# Side-chain replacements in a minibinder against cytosine deaminase

The target was cytosine deaminase, an enzyme that converts cytosine to uracil.

Target sequence: MDQEQARAWLATAVAEARAGHAEGGIPIGAALYGPDGGLLGRGRNRRVQDDDPSAHAETAAFRAAGRQRSYRGTTMVTTLSPCWYCSGLVRQFGISRVVIGEAVTFRGGHDWLAGHGVEIVLLEDPECVELMRSFIENDPALWNEDIGE

Starting binder sequence: SLSKEELKAEIKQYKQMISYLDRFMEKLKKKGLKNGNQNPTYYFLLRIKAMFEEDKEEYEAALNQ

In silico complex, binder last:
């Protein structure tokens, strides 16, 4: 995958993260792209907005994409390394690639995914890191709640 | 091939991953699963847990050889 394309797709997820934060939620965003590069769905963490611990950015993007015959060749783009729950979603539905903005503030299941043949593109994007670092500094209790601490 | 110490580390990691899923499933129960206590996310987490258990079992088998 071209790094310039990956960063362009990451910008969509970052926009979701920022919009979610403006709503009072956790600044994590995601998007799902088809094999031909078309945007299938996008979403944000909504744990706070929907009072739902299962409302993660990746699941929102997946749901927004609607029913697909196959997820082979699709790419899940997320601002933060996917947790074990969302990593399981990637494996279960055969999503082929995950583009990750950062894994500095949280390191989830992307090594497990790589070990099972999922392509991992870790961009180490400074904007994604700063979004989460600033959030965690301001609301560490909410962050600990979202990662099951 | 992995050493015995590396196999033990992998097994420990999988136990932590499974523990995360168990805590998550407990949070879903505490939120008051409604309409027959059937939450699709809960059953999806059970399926993910099964994936982790299968991987862990492979490492446990390798450790015991």
């Amino acid at each position: 995958m071209d790094q310039e394309q990956a960063r362009a797709w990451l910008a969509t997820a970052v926009a979701e993260a920022r919009a979610g934060h403006a709503e009072g939620g956790i600044p994590i965003g995601a998007a799902l792209y088809g094999p031909d590069g078309g945007l299938l769905g996008r979403g944000r963490n909504r744990r706070v907005q929907d009072d739902d611990p299962s409302a993660h950015a990746e699941t929102a993007a997946f749901r927004a994409a609607g029913r697909q015959r196959s997820y082979r060749g699709t790419t899940m783009v997320t601002t933060l390394s996917p947790c074990w729950y969302c990593s399981g979603l990637v494996r279960q539905f055969g999503i082929s690639r995950v583009v990750i903005g950062e894994a500095v503030t949280f390191r989830g299941g992307h090594d497990w995914l790589a070990g099972h043949g999922v392509e991992i593109v870790l961009l180490e994007d400074p904007e994604c890191v700063e979004l989460m670092r600033s959030f965690i500094e301001n609301d560490p209790a909410l962050w600990n709640e979202d990662i099951g601490e | 091939s992995l050493s015995k110490e590396e196999l033990k580390a992998e097994i420990k990691q999988y136990k932590q991953m499974i523990s995360y899923l168990d805590r998550f499933m407990e949070k879903l129960k505490k939120k008051g699963l409604k309409n027959g206590n059937q939450n699709p996310t809960y059953y999806f987490l059970l399926r993910i847990k099964a994936m982790f258990e299968e991987d862990k079992e492979e490492y446990e088998a390798a450790l015991n050889q």

The site on the target combined a helical surface, including Trp84, Tyr85, Gly88, Leu89, Phe93 and Trp112, with a loop running from Asp51 to Ser54. The 65-residue binder faced it with two helices joined by a loop. Each step tested a replacement in the current lead, the best design up to that point. All structures and binding effects were computed, and would need experiments to confirm them.

## 1. T41S

Thr41, in the binder's second helix, rested against target Ser54 and Tyr85. T41S was flagged as probably binding more tightly than the starting design, and was carried forward. Ser41 hydrogen-bonded to target Ser54 and Arg63, while contacts elsewhere shifted toward the target's loop and Tyr85 and partly away from its tryptophans. Removing the methyl group may have let the hydroxyl settle into this polar spot.

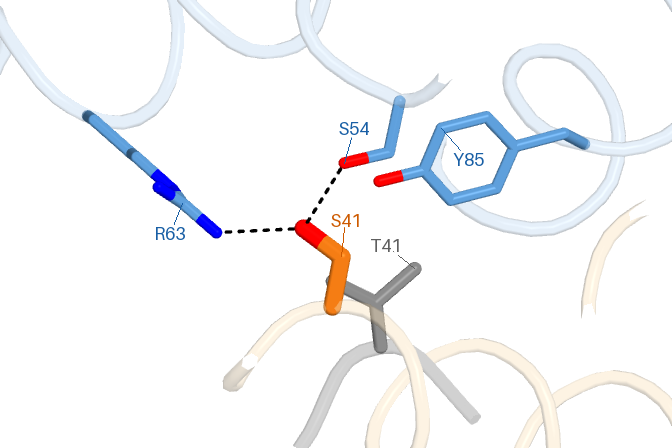
T41S beside target Ser54, Arg63 and Tyr85, with the old side chain gray, the new one orange and target residues blue. Here and below, any dashes link polar atoms that lie close in one sampled model; the text counts only contacts that most of the models share.

## 2. F24W

Phe24, in the binder's first helix, lay against target Pro53, Ser54, His56 and Tyr85. According to the structural model, F24W greatly decreased binding, and it was discarded. Trp24 kept these neighbours except Ser54. The larger indole probably fitted poorly in a space suited to a phenyl ring.

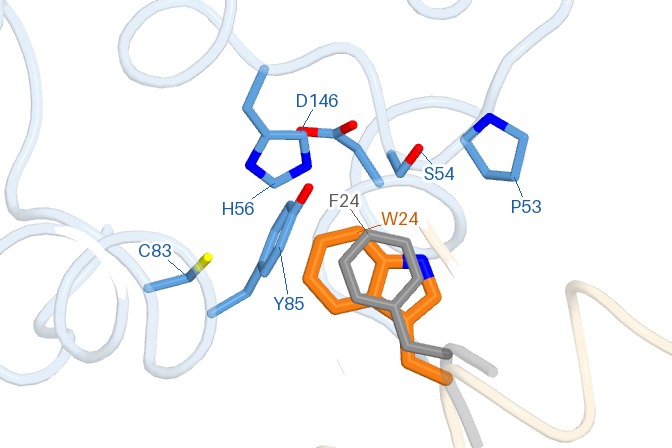
F24W with target Pro53, Ser54, His56, Cys83, Tyr85 and Asp146.

## 3. F44L

Binder Phe44, in the second helix, touched target Tyr85, Leu89 and Phe93. Introducing F44L improved the predicted affinity, and this design became the current lead. Leu44 retained Tyr85 and Phe93, while binder Ile48 took up Leu89 and binder Arg47 reached Phe93. A smaller hydrophobic side chain may have let the helix sit more comfortably on this patch.

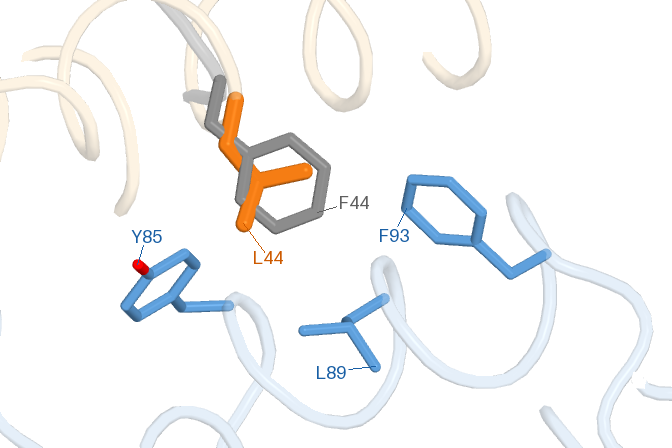
F44L with target Tyr85, Leu89 and Phe93.

## 4. I48Q

Binder Ile48, one turn further along, covered target Tyr85, Gly88 and Leu89. The computed effect of I48Q was a large loss of binding, so isoleucine stayed. Gln48 hydrogen-bonded to the Tyr85 backbone and remained over Gly88, but lost Leu89. The hydrogen bond apparently could not repay the cost of placing an amide on a nonpolar surface.

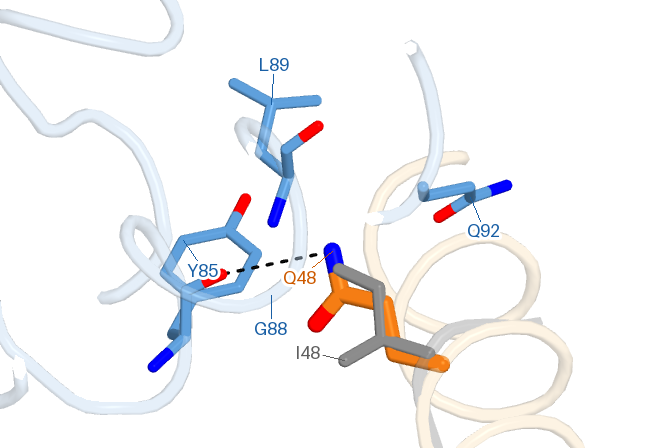
I48Q with target Tyr85, Gly88, Leu89 and Gln92.

## 5. K34R

Lys34, in the binder's loop, had no lasting contact with the target. K34R was judged probably indistinguishable from the current lead and was not kept. Arg34 also stayed clear of the target, so exchanging one positive side chain for another plausibly mattered little, although nearby loop contacts shifted.

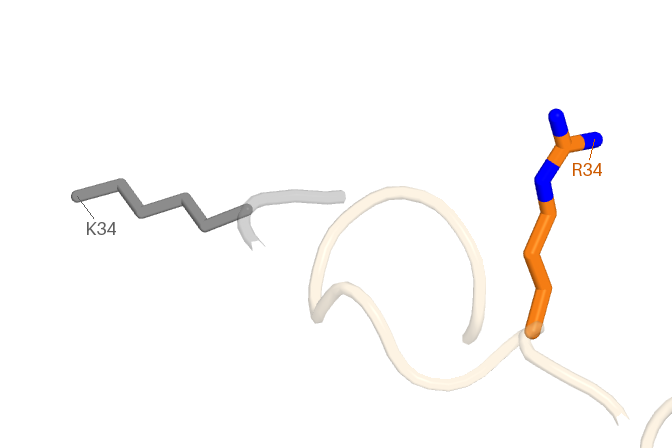
K34R, with the old binder laid onto the new pose and no target residue near enough to draw.

## 6. D55E

Binder Asp55, in the second helix, formed a salt bridge with target Arg91. In the model, D55E left binding essentially unaffected, and aspartate was retained. Glu55 made the same salt bridge, suggesting that the flexible arginine could accommodate either length of acid.

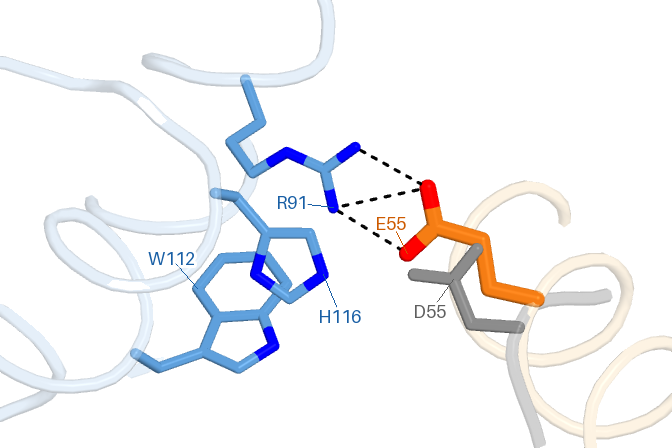
D55E with target Arg91, Trp112 and His116.

## 7. L28F

Binder Leu28, in the first helix, sat against target Pro53 and Ser54. With L28F, the predicted affinity was compromised, and the replacement was dropped. Phe28 touched only Pro53, and binder Ser41 lost a hydrogen bond that it made to target Tyr85 in the current lead. The rigid ring probably followed the target's loop less well than leucine.

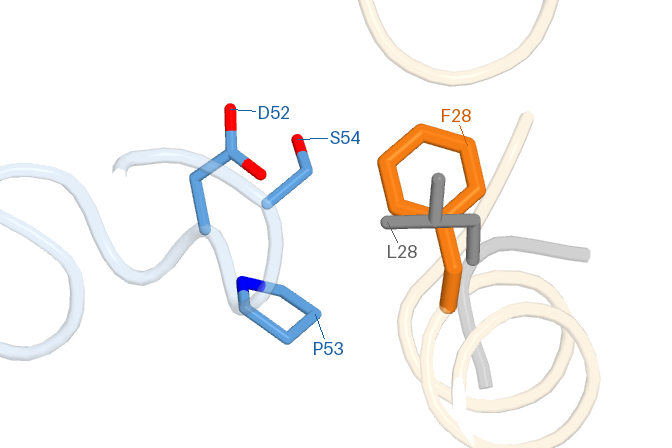
L28F with target Asp52, Pro53 and Ser54.

## 8. R47Y

Binder Arg47, in the second helix, leaned on target Phe93. Predicted engagement with R47Y was comparable to that of the current lead, which remained in place. Tyr47 contacted Phe93 and hydrogen-bonded to target Gln92, but the bond between binder Ser41 and target Tyr85 disappeared. The gain and loss may have offset each other.

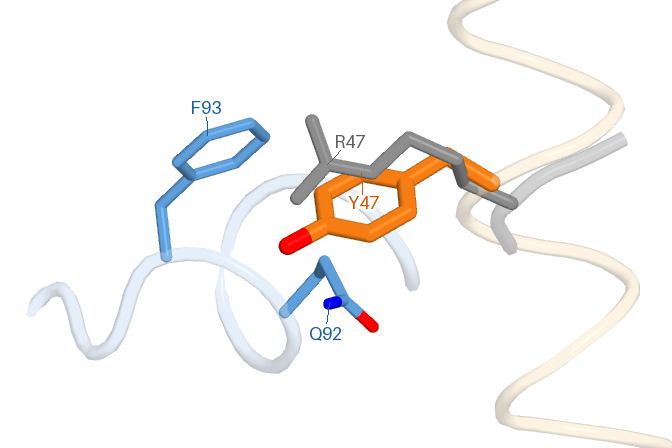
R47Y with target Gln92 and Phe93.

## 9. K31E

Binder Lys31, late in the first helix, formed a salt bridge with target Asp51 and touched Pro53. K31E probably bound about as tightly as the current lead, by the computed estimate, and was not adopted. Glu31 only grazed those residues, and binder Phe24 lost target His56 and Tyr85. These losses did not explain the neutral result, though an exposed salt bridge often contributes little.

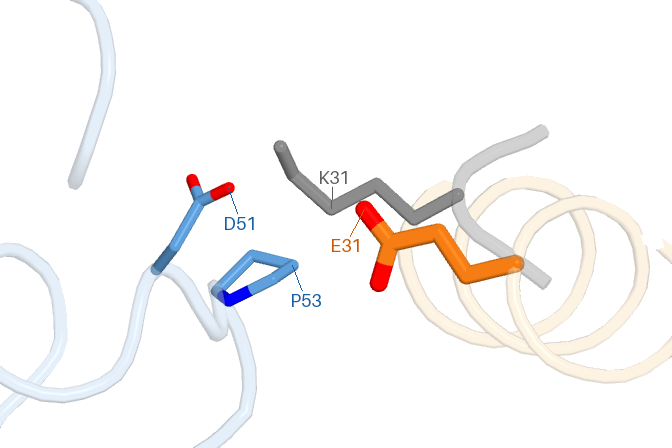
K31E with target Asp51 and Pro53.

## 10. S41I

Binder Ser41 hydrogen-bonded to target Ser54, Arg63 and Tyr85. The model indicated that S41I sharply decreased binding, so serine stayed. Ile41 pressed against Ser54 and Tyr85 but could not form side-chain hydrogen bonds, and binder Leu21, Phe24 and Leu28 lost contacts. Together with the threonine comparison, this suggested a need for a small, unbranched side chain bearing a hydroxyl.

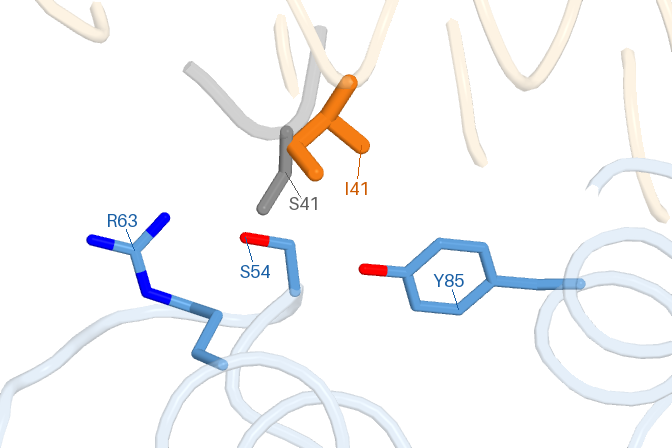
S41I with target Ser54, Arg63 and Tyr85.

## 11. L45M

Binder Leu45, in the second helix, lay against target Tyr85. Once L45M was introduced, the computed affinity improved, and the design became the current lead. Met45 touched the same tyrosine, while binder Arg47 lost target Phe93. The contacts did not account for the gain, but flexible methionine may have conformed better to the ring.

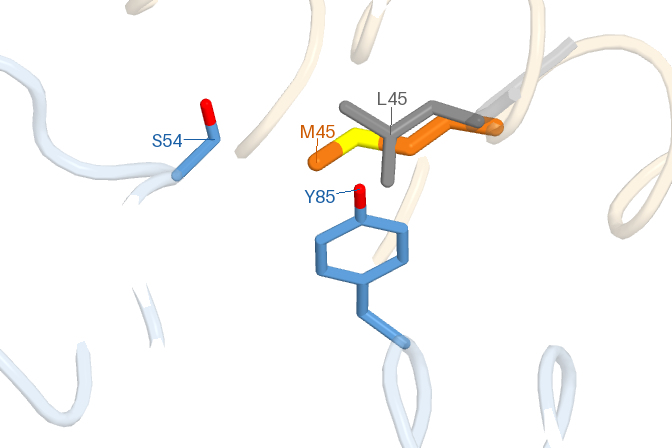
L45M with target Ser54 and Tyr85.

## 12. F52V

Binder Phe52, in the second helix, spanned target Gly88 and Trp112. The predicted effect of F52V was much weaker binding, and it was rejected. Val52 reached only Trp112, and binder Tyr14 lost its hydrogen bonds to target Trp112 and His116. Valine was probably too short to fill the space over the glycine, and new contacts near the target's C-terminus did not appear to compensate.

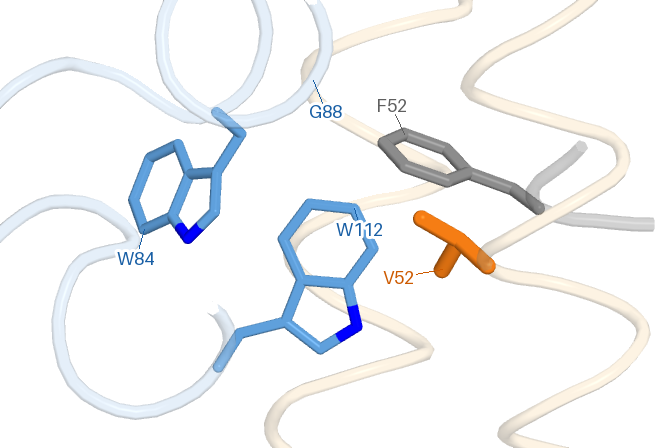
F52V with target Trp84, Gly88 and Trp112.

## 13. Q38M

Gln38, in the binder's loop, made no persistent contact with the target. Q38M was flagged as probably no different in binding from the current lead and was set aside. Met38 likewise found no partner, so its added hydrophobicity presumably had nothing to act on.

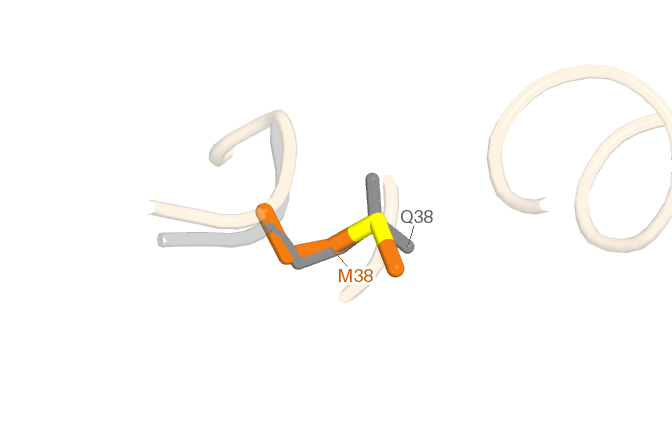
Q38M, with no target residue near enough to draw.

## 14. L28F

L28F was tested again, now alongside Met45, with binder Leu28 still touching target Pro53 and Ser54. According to the model, binding decreased greatly, and leucine was kept. This time Phe28 held Ser54 but lost Pro53, and binder Asn39 lost its hydrogen bond to Ser54. In both backgrounds the ring seemed unable to reproduce leucine's fit against the loop.

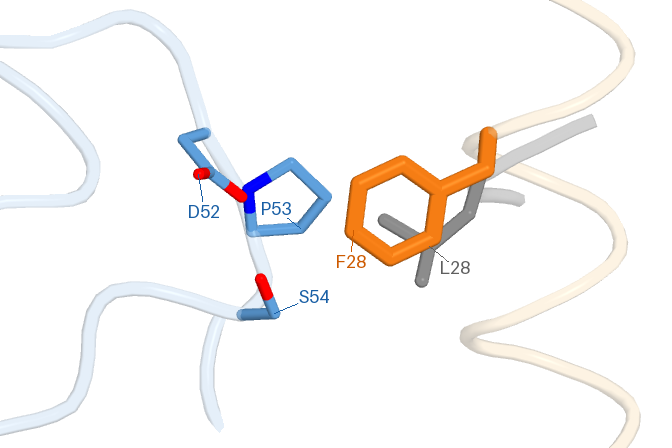
L28F in the Met45 background, with target Asp52, Pro53 and Ser54.

## 15. D55E

D55E was also revisited, with binder Asp55 still paired with target Arg91. The predicted affinity was conserved, and the current lead was unchanged. Glu55 preserved the salt bridge and binder Ile48 gained target Gln92, again suggesting that the length of the acid mattered little.

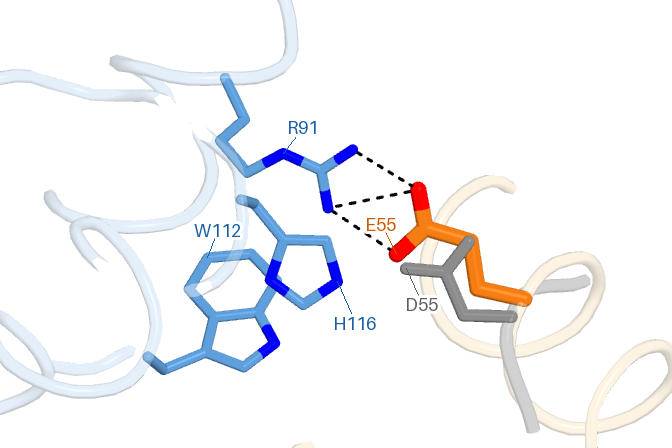
D55E in the Met45 background, with target Arg91, Trp112 and His116.

## 16. N39E

Asn39, in the binder's loop, hydrogen-bonded to target Asp52 and Ser54. Modelled engagement with N39E was reduced relative to the current lead, and asparagine stayed. Glu39 made no stable contact, and binder Phe24 shifted from target Ser54, His56 and Tyr85 toward Ile147 and Gly148. Repulsion from Asp52 may have compounded the loss of the hydrogen bonds.

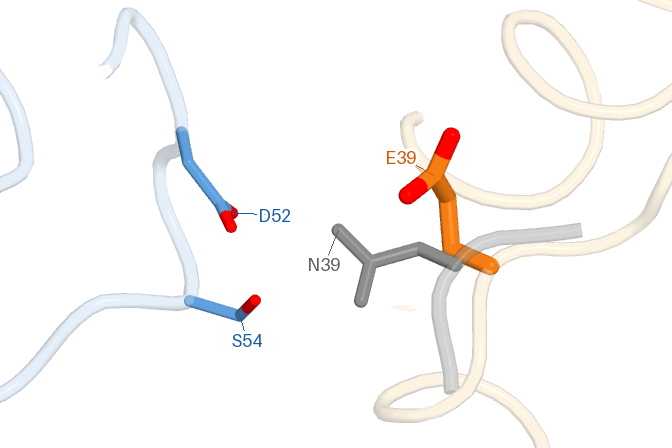
N39E with target Asp52 and Ser54.

## 17. P40E

Pro40, at the start of the binder's second helix, had no regular partner on the target. P40E was predicted to be indistinguishable from the current lead and was not retained. Glu40 formed a salt bridge with target Arg63, and binder Asn37 and Gln38 gained contacts, but Asn39 lost its hydrogen bonds. The loop seemingly traded one set of interactions for another of similar value.

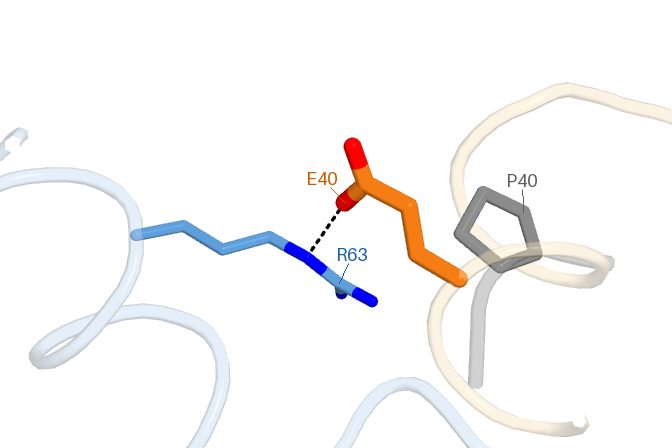
P40E with target Arg63.

## 18. M17G

Binder Met17, in the first helix, lay against target Trp84 and Trp112. The structural model showed binding largely unaffected by M17G, which was not carried forward. Gly17 only brushed Trp84, but binder Gln13 and Gln16 reached Trp112 and Trp84 respectively, and binder Glu10 hydrogen-bonded to target His116. These neighbours may have made up for the missing side chain.

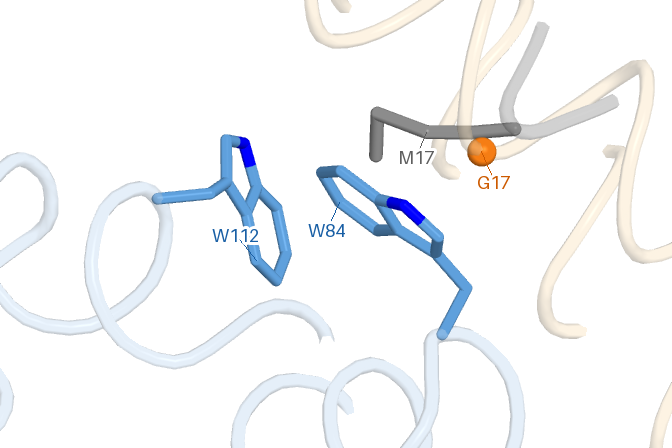
M17G with target Trp84 and Trp112.

## The final design and what the target favored

The best design carried T41S, F44L and L45M. It was predicted to bind far better than the starting design, and its interface was modelled with confidence.

Final binder sequence: SLSKEELKAEIKQYKQMISYLDRFMEKLKKKGLKNGNQNPSYYLMLRIKAMFEEDKEEYEAALNQ

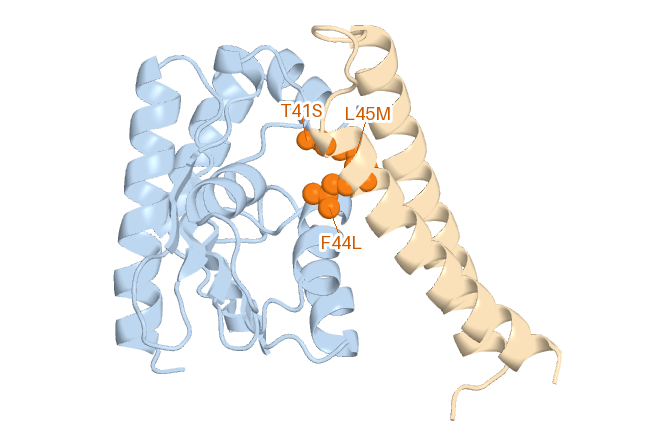
The final complex, with the target pale blue, the binder pale orange and side chains differing from the start as orange spheres.

The predictions favored a closely fitted hydrophobic core around target Tyr85 and Gly88. On the binder, this meant leucine over phenylalanine at 44, methionine over leucine at 45, nonpolar isoleucine at 48 and a large phenylalanine at 52, reaching target Trp112. Against the target's loop, they favored binder Phe24 and Leu28 for packing, with small Ser41 and neutral Asn39 for hydrogen bonding. Binder Tyr14, Tyr20, Leu21 and Met51 also lined the interface but were never varied.

Binder positions 17, 31, 34, 38, 40 and 47 tolerated the replacements tried, and either acid served at 55. New hydrogen bonds or salt bridges did not by themselves ensure tighter predicted binding. The predictions argued against extra bulk at 24 or 28, a branched side chain at 41, a polar one at 48, a small one at 52 and a negative charge at 39.